A β-strand with an open edge poses a double chemical problem: its backbone offers hydrogen bonds that water can also supply, and a partner that pairs with it must fit its side chains into the surface alongside. The target here is a fimbrial protein from Pantoea, possibly just one domain of it, and the binder is a 94-residue minibinder. All structures and changes in binding come from computer prediction, with nothing measured at the bench.

The target sequence: MELARPEEPGGVLTFIPDKTDGTQGEIAGQGNNVVPYRIDGAEWKDSRWVAKNTAPMMLILNPGQQKLKPGTYSGTLNVKLDIP

The starting binder: MRRRRRRGPPSARATITLTLTRNPDGRLSLRLRVRVEDVYGRGGGRRRVRREVEIEVEAEEEEDADVVLMSAALDAVRRFMRRAIEEARRRRRQ

A model of the two together, with the target as the first chain:
Amino acid sequence: MELARPEEPGGVLTFIPDKTDGTQGEIAGQGNNVVPYRIDGAEWKDSRWVAKNTAPMMLILNPGQQKLKPGTYSGTLNVKLDIP
Amino acid sequence: MRRRRRRGPPSARATITLTLTRNPDGRLSLRLRVRVEDVYGRGGGRRRVRREVEIEVEAEEEEDADVVLMSAALDAVRRFMRRAIEEARRRRRQ
């Protein structure tokens, strides 16, 4: 059994969605249609996710498993990496 | 005093564009377009580095669909951004 070893200590990733309901990010389709999403492995606060840059993370779309209407949903997630 | 840095620590920025398409034939397509930019402090280490990567995942309509999963994409973003900062630091050293 082998444990992944972090090579560099520190650095903070911040993920800022362009649209949110205050608890998760959203990508928008036609009309009022949205698909929520989240980043597991990061802490949500102040309408953004924050994590150490070594944290394992996963983007989860449609976590409520809603039936999606046909069409295109889009959005932007801004990412910043700060190294101390 | 001669060991002082003249500028703040470097940072990097990226933009991820998420595009999810539910096709009329029932297929789900998720596209992530990742554009990585370098953000640098003032001084001789100023440099712009840009990388782009696109990741596309398809899934069947019936999945109720946790359209899952971009741990690999987020890891790639992290690695590209760190590399950009390291390259900027390396190029500033003489």

At the outset, the binder's first strand runs antiparallel to target residues G71 to L81, and its helix lies against target M57 to L59 and V79 to I83. Each mutant carries several substitutions, all in the binder, and is compared with the running best, initially the starting design.

What comes of I to L at position 16, L to K at 18, D to E at 66 and R to A at 78? The mutant is predicted to bind worse. Both strand positions keep their backbone hydrogen bonds, but binder L16 loses target V79, and K18 trades target I27 for L59, bringing a charge among nonpolar side chains. On the helix, A78 is too short to pack against target L13 or hydrogen-bond to the N53 backbone. Any of these could contribute.

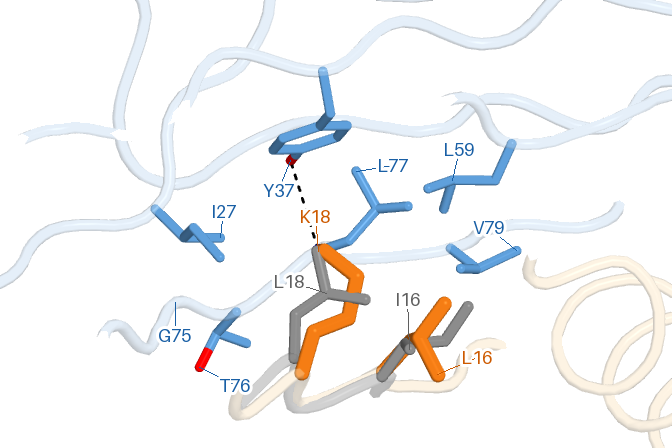
Binder L to K at 18 and I to L at 16 near target I27, Y37, L77 and V79, with old side chains gray, new ones orange and target residues blue. In every panel, a dashed line is a polar contact in that particular model; the text goes by what most predictions agree on, which may be fewer bonds.

How about M to L at position 70, R to H at 78 and R to Q at 82, all on the helix? The set is predicted to be neutral, and the running best stays. Binder L70 still packs against target L59, though the backbone hydrogen bond goes. H78 preserves the contact with target L13 and hydrogen-bonds to N53, suggesting that it can stand in for arginine. Position 82 has little contact either way.

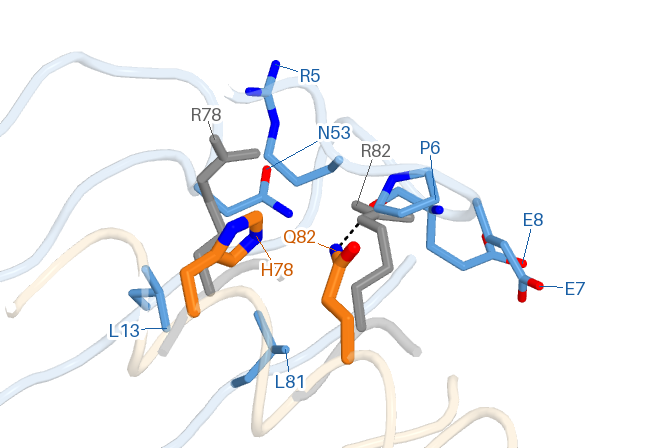
Binder R to H at 78 and R to Q at 82, with target L13, N53 and L81.

What happens with A to G at position 12, L to N at 18, A to E at 65 and L to R at 74? Computed binding goes down sharply, and the complex has no reliable predicted arrangement. Previously, binder L18 lay against target I27 and Y37, and L74 against M57, M58 and L59. Polar replacements probably suit neither patch, and glycine may loosen the strand where it paired with target L81.

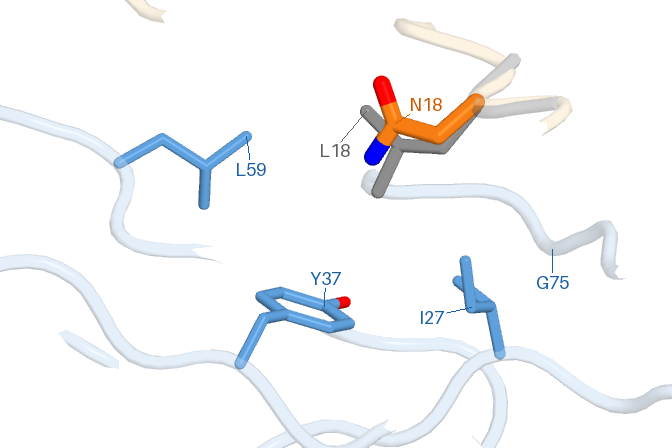
Binder L to N at 18, with target I27, Y37 and L59.

And P to T at position 10, L to I at 18, A to L at 59 and V to D at 67? This mutant outperforms in silico and becomes the running best, with all four carried forward. Threonine has the backbone NH that proline lacks, and binder T10 extends the strand pairing to target I83. Binder I18, a β-branched residue well suited to strands, keeps target I27 and Y37 while adding L59 and L77. Positions 59 and 67 have little or no contact, so the strand substitutions are the likelier explanation.

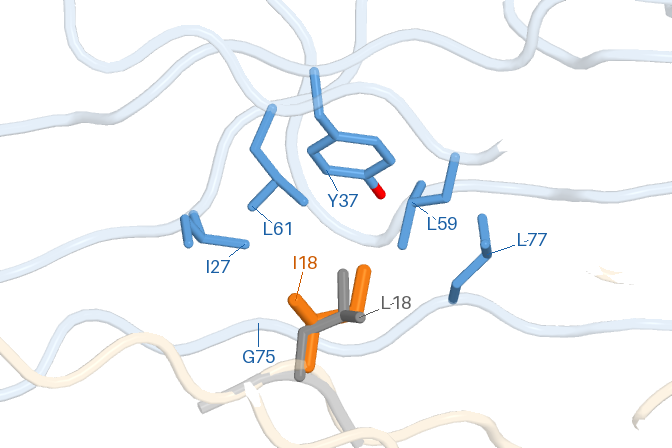
Binder L to I at 18 among target I27, Y37, L59 and L77.

How does the design take S to M at position 11, I to D at 16 and A to L at 73? The combination is predicted to be severely damaging. Binder D16 keeps its backbone bond to target L77 but loses V79, and a carboxylate is costly to shield from water in such nonpolar surroundings. Binder M11 gives up target D82, while L73 only grazes the target.

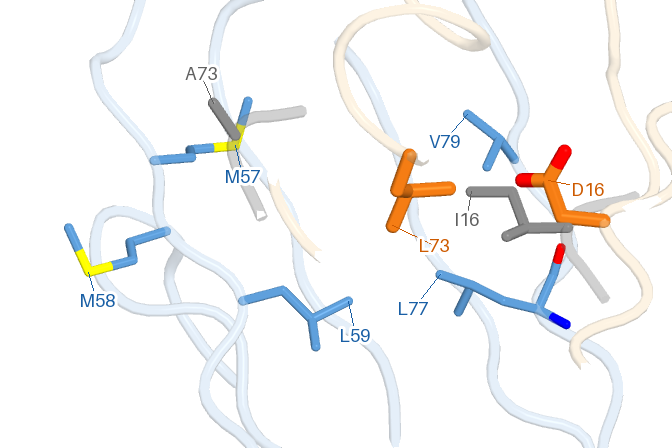
Binder I to D at 16 and A to L at 73, with target M58, L59, L77 and V79.

What about I to L at position 16, I to K at 18 and L to M at 30? The mutant is predicted to bind much worse. Binder K18 retains its backbone bond to target G75 but none of isoleucine's packing. L16 again loses target V79, and M30, on the second strand, scarcely reaches target L61. The L16 and K18 pair has now lowered computed binding twice, though always together, so their shares are unknown.

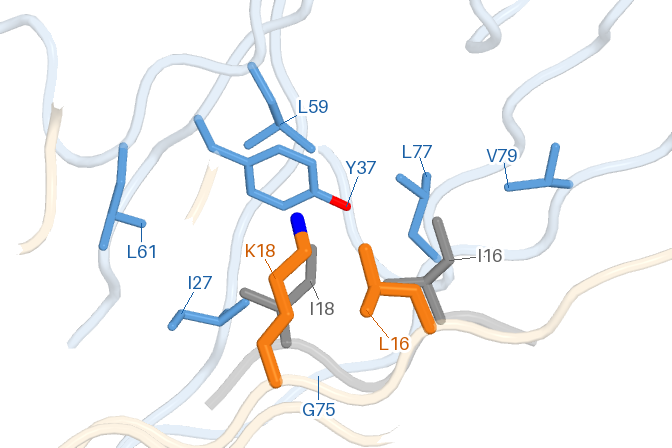
Binder I to K at 18 and I to L at 16, with target I27, Y37, L59, L77 and V79.

Where do L to D at position 20, D to E at 66, D to L at 67 and R to H at 78 lead? The mutant underperforms badly in silico, with no trustworthy docked structure. Binder L20 had rested against target I27, V35 and L68, an unwelcoming place for aspartate. Since H78 appeared in a neutral mutant and the two loop positions had little contact, position 20 is the main suspect.

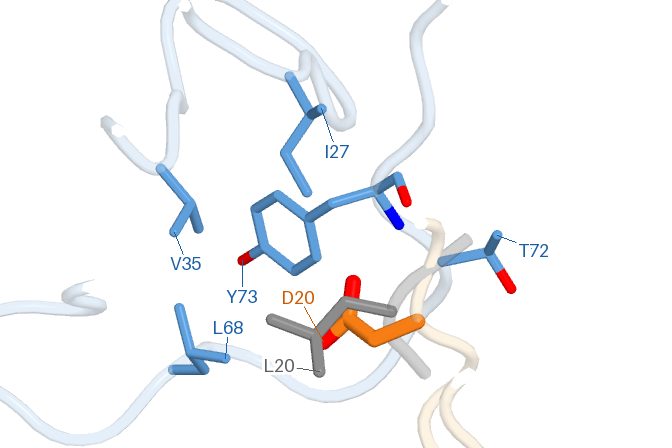
Binder L to D at 20, laid onto the earlier design's pose, with target I27, V35 and L68.

What follows from R to E at position 13, I to E at 16 and A to M at 65? Computed binding goes down. Binder E13 removes a positive charge from beside target K80 but forms no salt bridge, and M65 gains contact with target L61 and N62. Meanwhile, E16 loses the side-chain packing on both target L77 and V79, which plausibly outweighs any benefit.

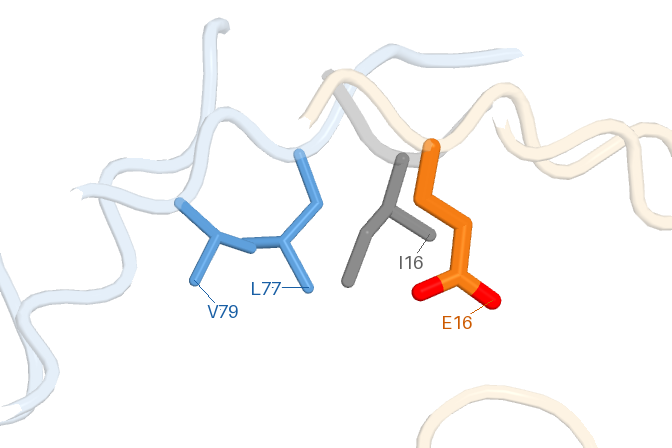
Binder I to E at 16, with target L77 and V79.

What is the effect of A to E at position 12, I to V at 18 and D to T at 67? Together they are predicted to be deleterious, and the binder shifts on the target. Valine is one carbon shorter than isoleucine, and of the former packing partners it keeps only target I27. The strand also loses its backbone bonds from positions 10 and 12 to target I83 and L81. Either strand substitution might drive the shift.

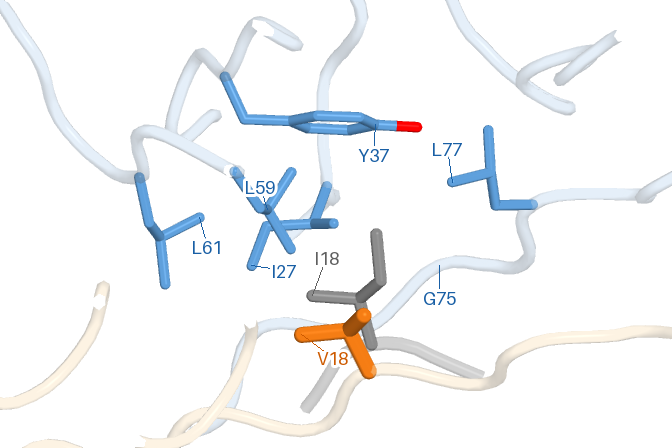
Binder I to V at 18, with target I27, Y37, L59 and L77.

How do S to K at position 11, D to Q at 64, L to E at 69 and A to Y at 73 fare? They are predicted to be advantageous, and all four enter the running best. Binder E69, on the helix, forms a salt bridge with target R38 and adds I60 to the N62 contact that leucine had. Y73 packs against target M58, which alanine only brushed. K11 stays against target D82, and Q64 has no lasting contact. The two helix substitutions offer the clearest explanation, though neither is tested alone.

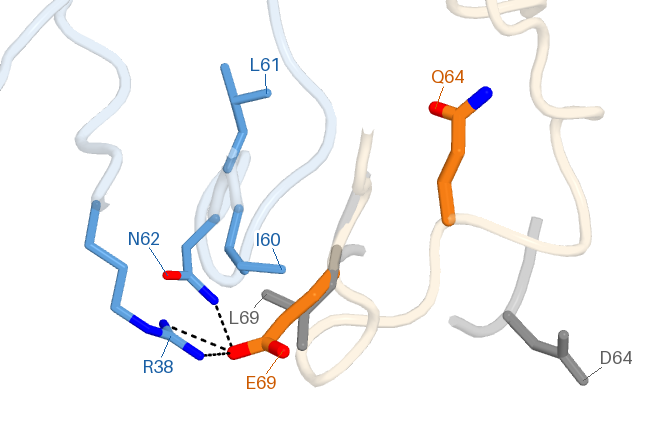
Binder L to E at 69 and D to Q at 64, with target R38, I60 and N62.

Now take L to E at position 20, L to H at 28, E to Y at 69 and R to E at 78: what results? Computed binding drops steeply, leaving no dependable placement for the binder. Position 20 again brings an acid to a nonpolar site, tyrosine cannot make the salt bridge to target R38, and the charge reverses beside the target N53 backbone. Binder L28, which packed on target P63, turns polar too, so the cause cannot be narrowed down.

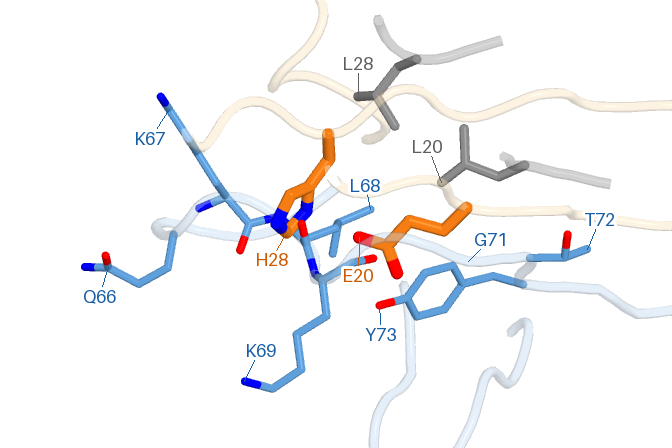
Binder L to E at 20 and L to H at 28, laid onto the earlier design's pose, with target L68, T72 and Y73.

What do L to K at position 20, R to D at 22, D to N at 66 and R to V at 82 do? The mutant is predicted to bind far worse. Binder K20 stays paired with target Y73 but leaves I27 and V35, suggesting that positive charge suits this site little better than negative. The short D22 loses arginine's packing along target L68, K69 and P70. The salt bridge from binder E69 to target R38 disappears as well.

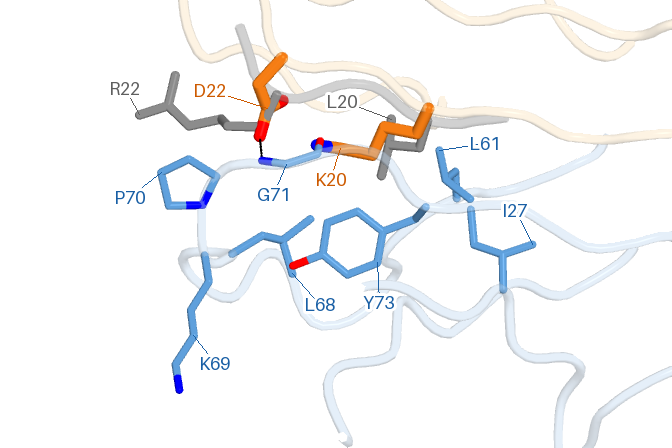
Binder L to K at 20 and R to D at 22, with target I27, L68, K69, P70 and Y73.

And if the substitutions are K to S at position 11, T to Y at 19, L to F at 20 and M to L at 70? The mutant underperforms in silico. Binder F20 keeps leucine's partners and adds target L61, P63 and Y73, while Y19 gains S74 and L70 packs on L59 and L61. However, binder I18 loses target L59 and L77, and I16 loses F15. The larger ring may disturb its neighbors, but the contacts give no clear explanation.

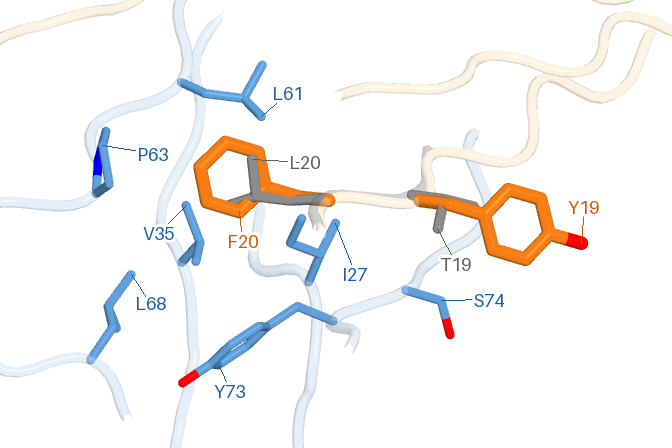
Binder L to F at 20 and T to Y at 19, with target I27, V35, L61, L68 and S74.

What about T to H at position 19, E to G at 63 and A to L at 65? Computed binding goes up, and the running best takes all three. Binder H19 lies against target T72 and S74, small polar residues that threonine hardly reached, and neighboring T21 gains a hydrogen bond to T72. In the loop, L65 makes new nonpolar contact with target L61 and P63, while G63 stays clear. Binder I18 loses target L59 and L77 here too, so that loss need not be decisive.

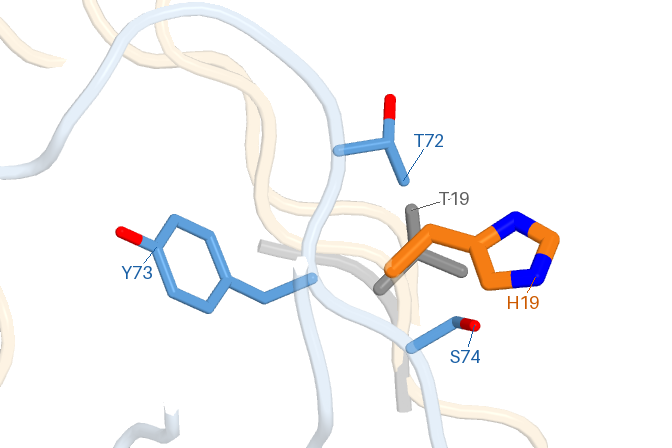
Binder T to H at 19, with target T72, Y73 and S74.

How does the binder respond to R to M at position 22, L to Y at 65, M to F at 70 and I to E at 85? The set is predicted to be strongly deleterious. Binder M22 preserves packing but cannot make arginine's hydrogen bond to the target L68 backbone. Y65 loses target L61 and P63, F70 loses L59, and E85 exchanges packing on L81 for hydrogen bonds to G11 and N53. Those new bonds apparently do not repay the losses.

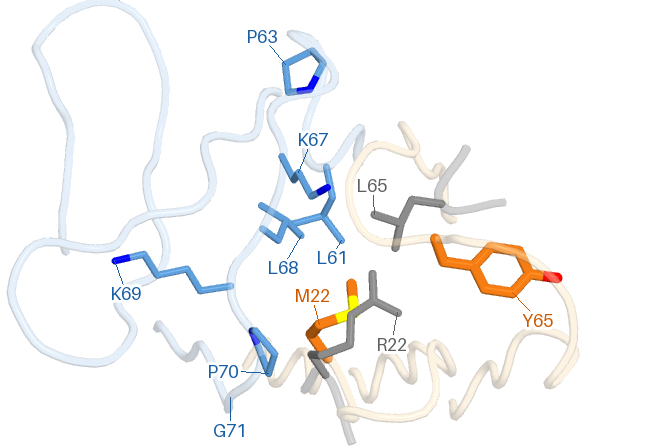
Binder R to M at 22 and L to Y at 65, with target L61, P63, L68, K69 and P70.

What comes of K to L at position 11, R to L at 13, T to A at 17 and S to T at 71? The mutant is predicted to bind worse. Both leucines gain contact with target K80, but they bring nonpolar groups to a charged surface, and L11 removes a positive charge from beside target D82. Binder T71 swaps packing on target M58 for a hydrogen bond to the M57 backbone, and A17 remains marginal. The contacts alone do not settle the cause.

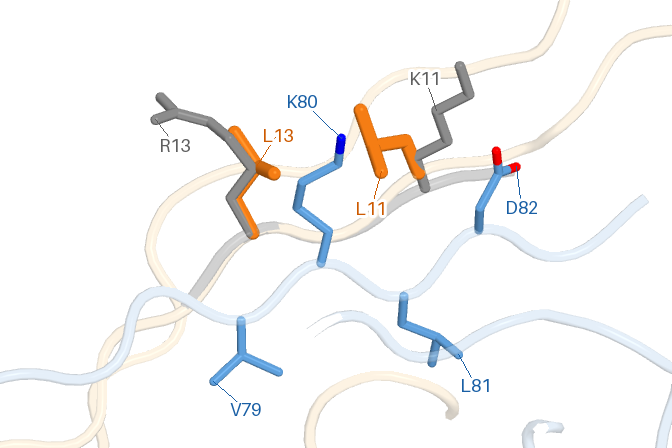
Binder K to L at 11 and R to L at 13, with target K80 and D82.

What happens with R to L at position 7, A to S at 12, M to D at 70 and R to H at 89? Computed binding goes down. Binder D70 abandons methionine's nonpolar partners, target L59 and L61, and the strand loses its backbone bonds from positions 10 and 12 to target I83 and L81. These losses probably matter most, since H89 keeps target I83 and adds a hydrogen bond to the G10 backbone, and position 7 stays out of contact.

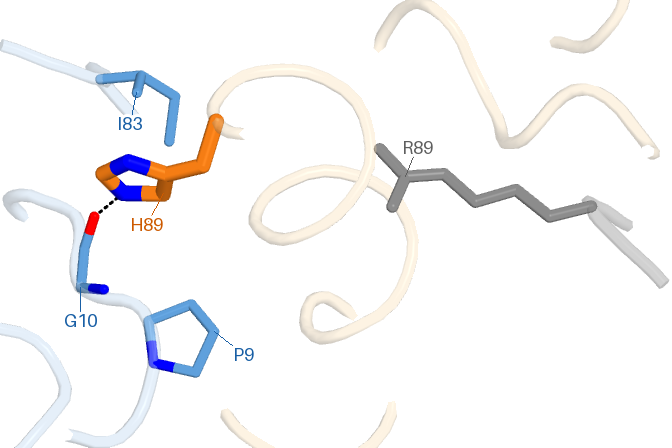
Binder R to H at 89, with the old binder laid onto the new pose, beside target P9, G10 and I83.

The best design overall is the mutant that introduced H19, G63 and L65. It also carries T10, I18, L59 and D67 from the first improvement and K11, Q64, E69 and Y73 from the second. It is predicted to bind far better than the start, with a confidently modelled interface.

Its sequence: MRRRRRRGPTKARATITIHLTRNPDGRLSLRLRVRVEDVYGRGGGRRRVRREVEIEVELEEEGQLDDVEMSAYLDAVRRFMRRAIEEARRRRRQ

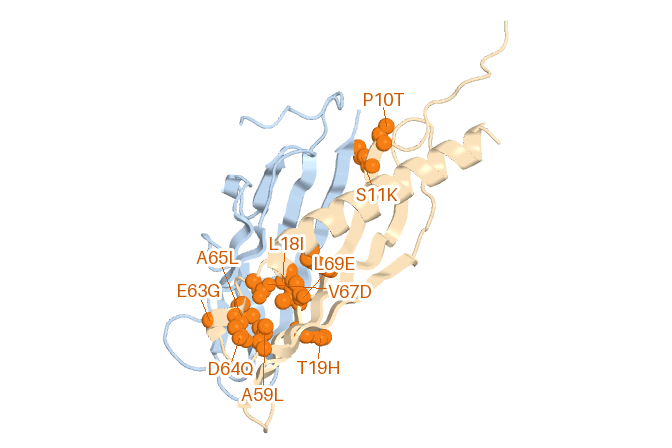
The final complex, with the target pale blue, the binder pale orange and side chains that differ from the start as orange spheres.

Because substitutions came in groups, the lessons for single positions are inferences. The predictions favor a long binder strand, from position 10 to 22, paired with the target's backbone from I83 to G71. Its core is aliphatic: I16 against target L77 and V79, I18 against I27 and Y37, and L20 against I27 and L68. Around these, the favored residues are threonine over proline at 10, alanine at 12, histidine at 19 beside target T72 and S74, and arginine at 22 reaching the L68 backbone.

Beyond the strand, the predictions favor nonpolar binder residues at 30, 65, 70 and 74 over the target's M57 to P63 stretch, and at 81 and 85 near target L81. Position 78 suits arginine, or perhaps histidine, which can both pack on target L13 and hydrogen-bond to N53. Binder E69 and Y73 arrived with a predicted gain, though neither is a steady contact in the final complex.

The main thing to avoid is charge at binder positions 16, 18 or 20, since every such mutant is predicted to bind worse, even when its backbone bond there survives. Mutants with valine at 18, phenylalanine at 20 or an acid at 70 or 85 also underperform in silico, so the predictions favor nonpolar side chains of the right size at these sites.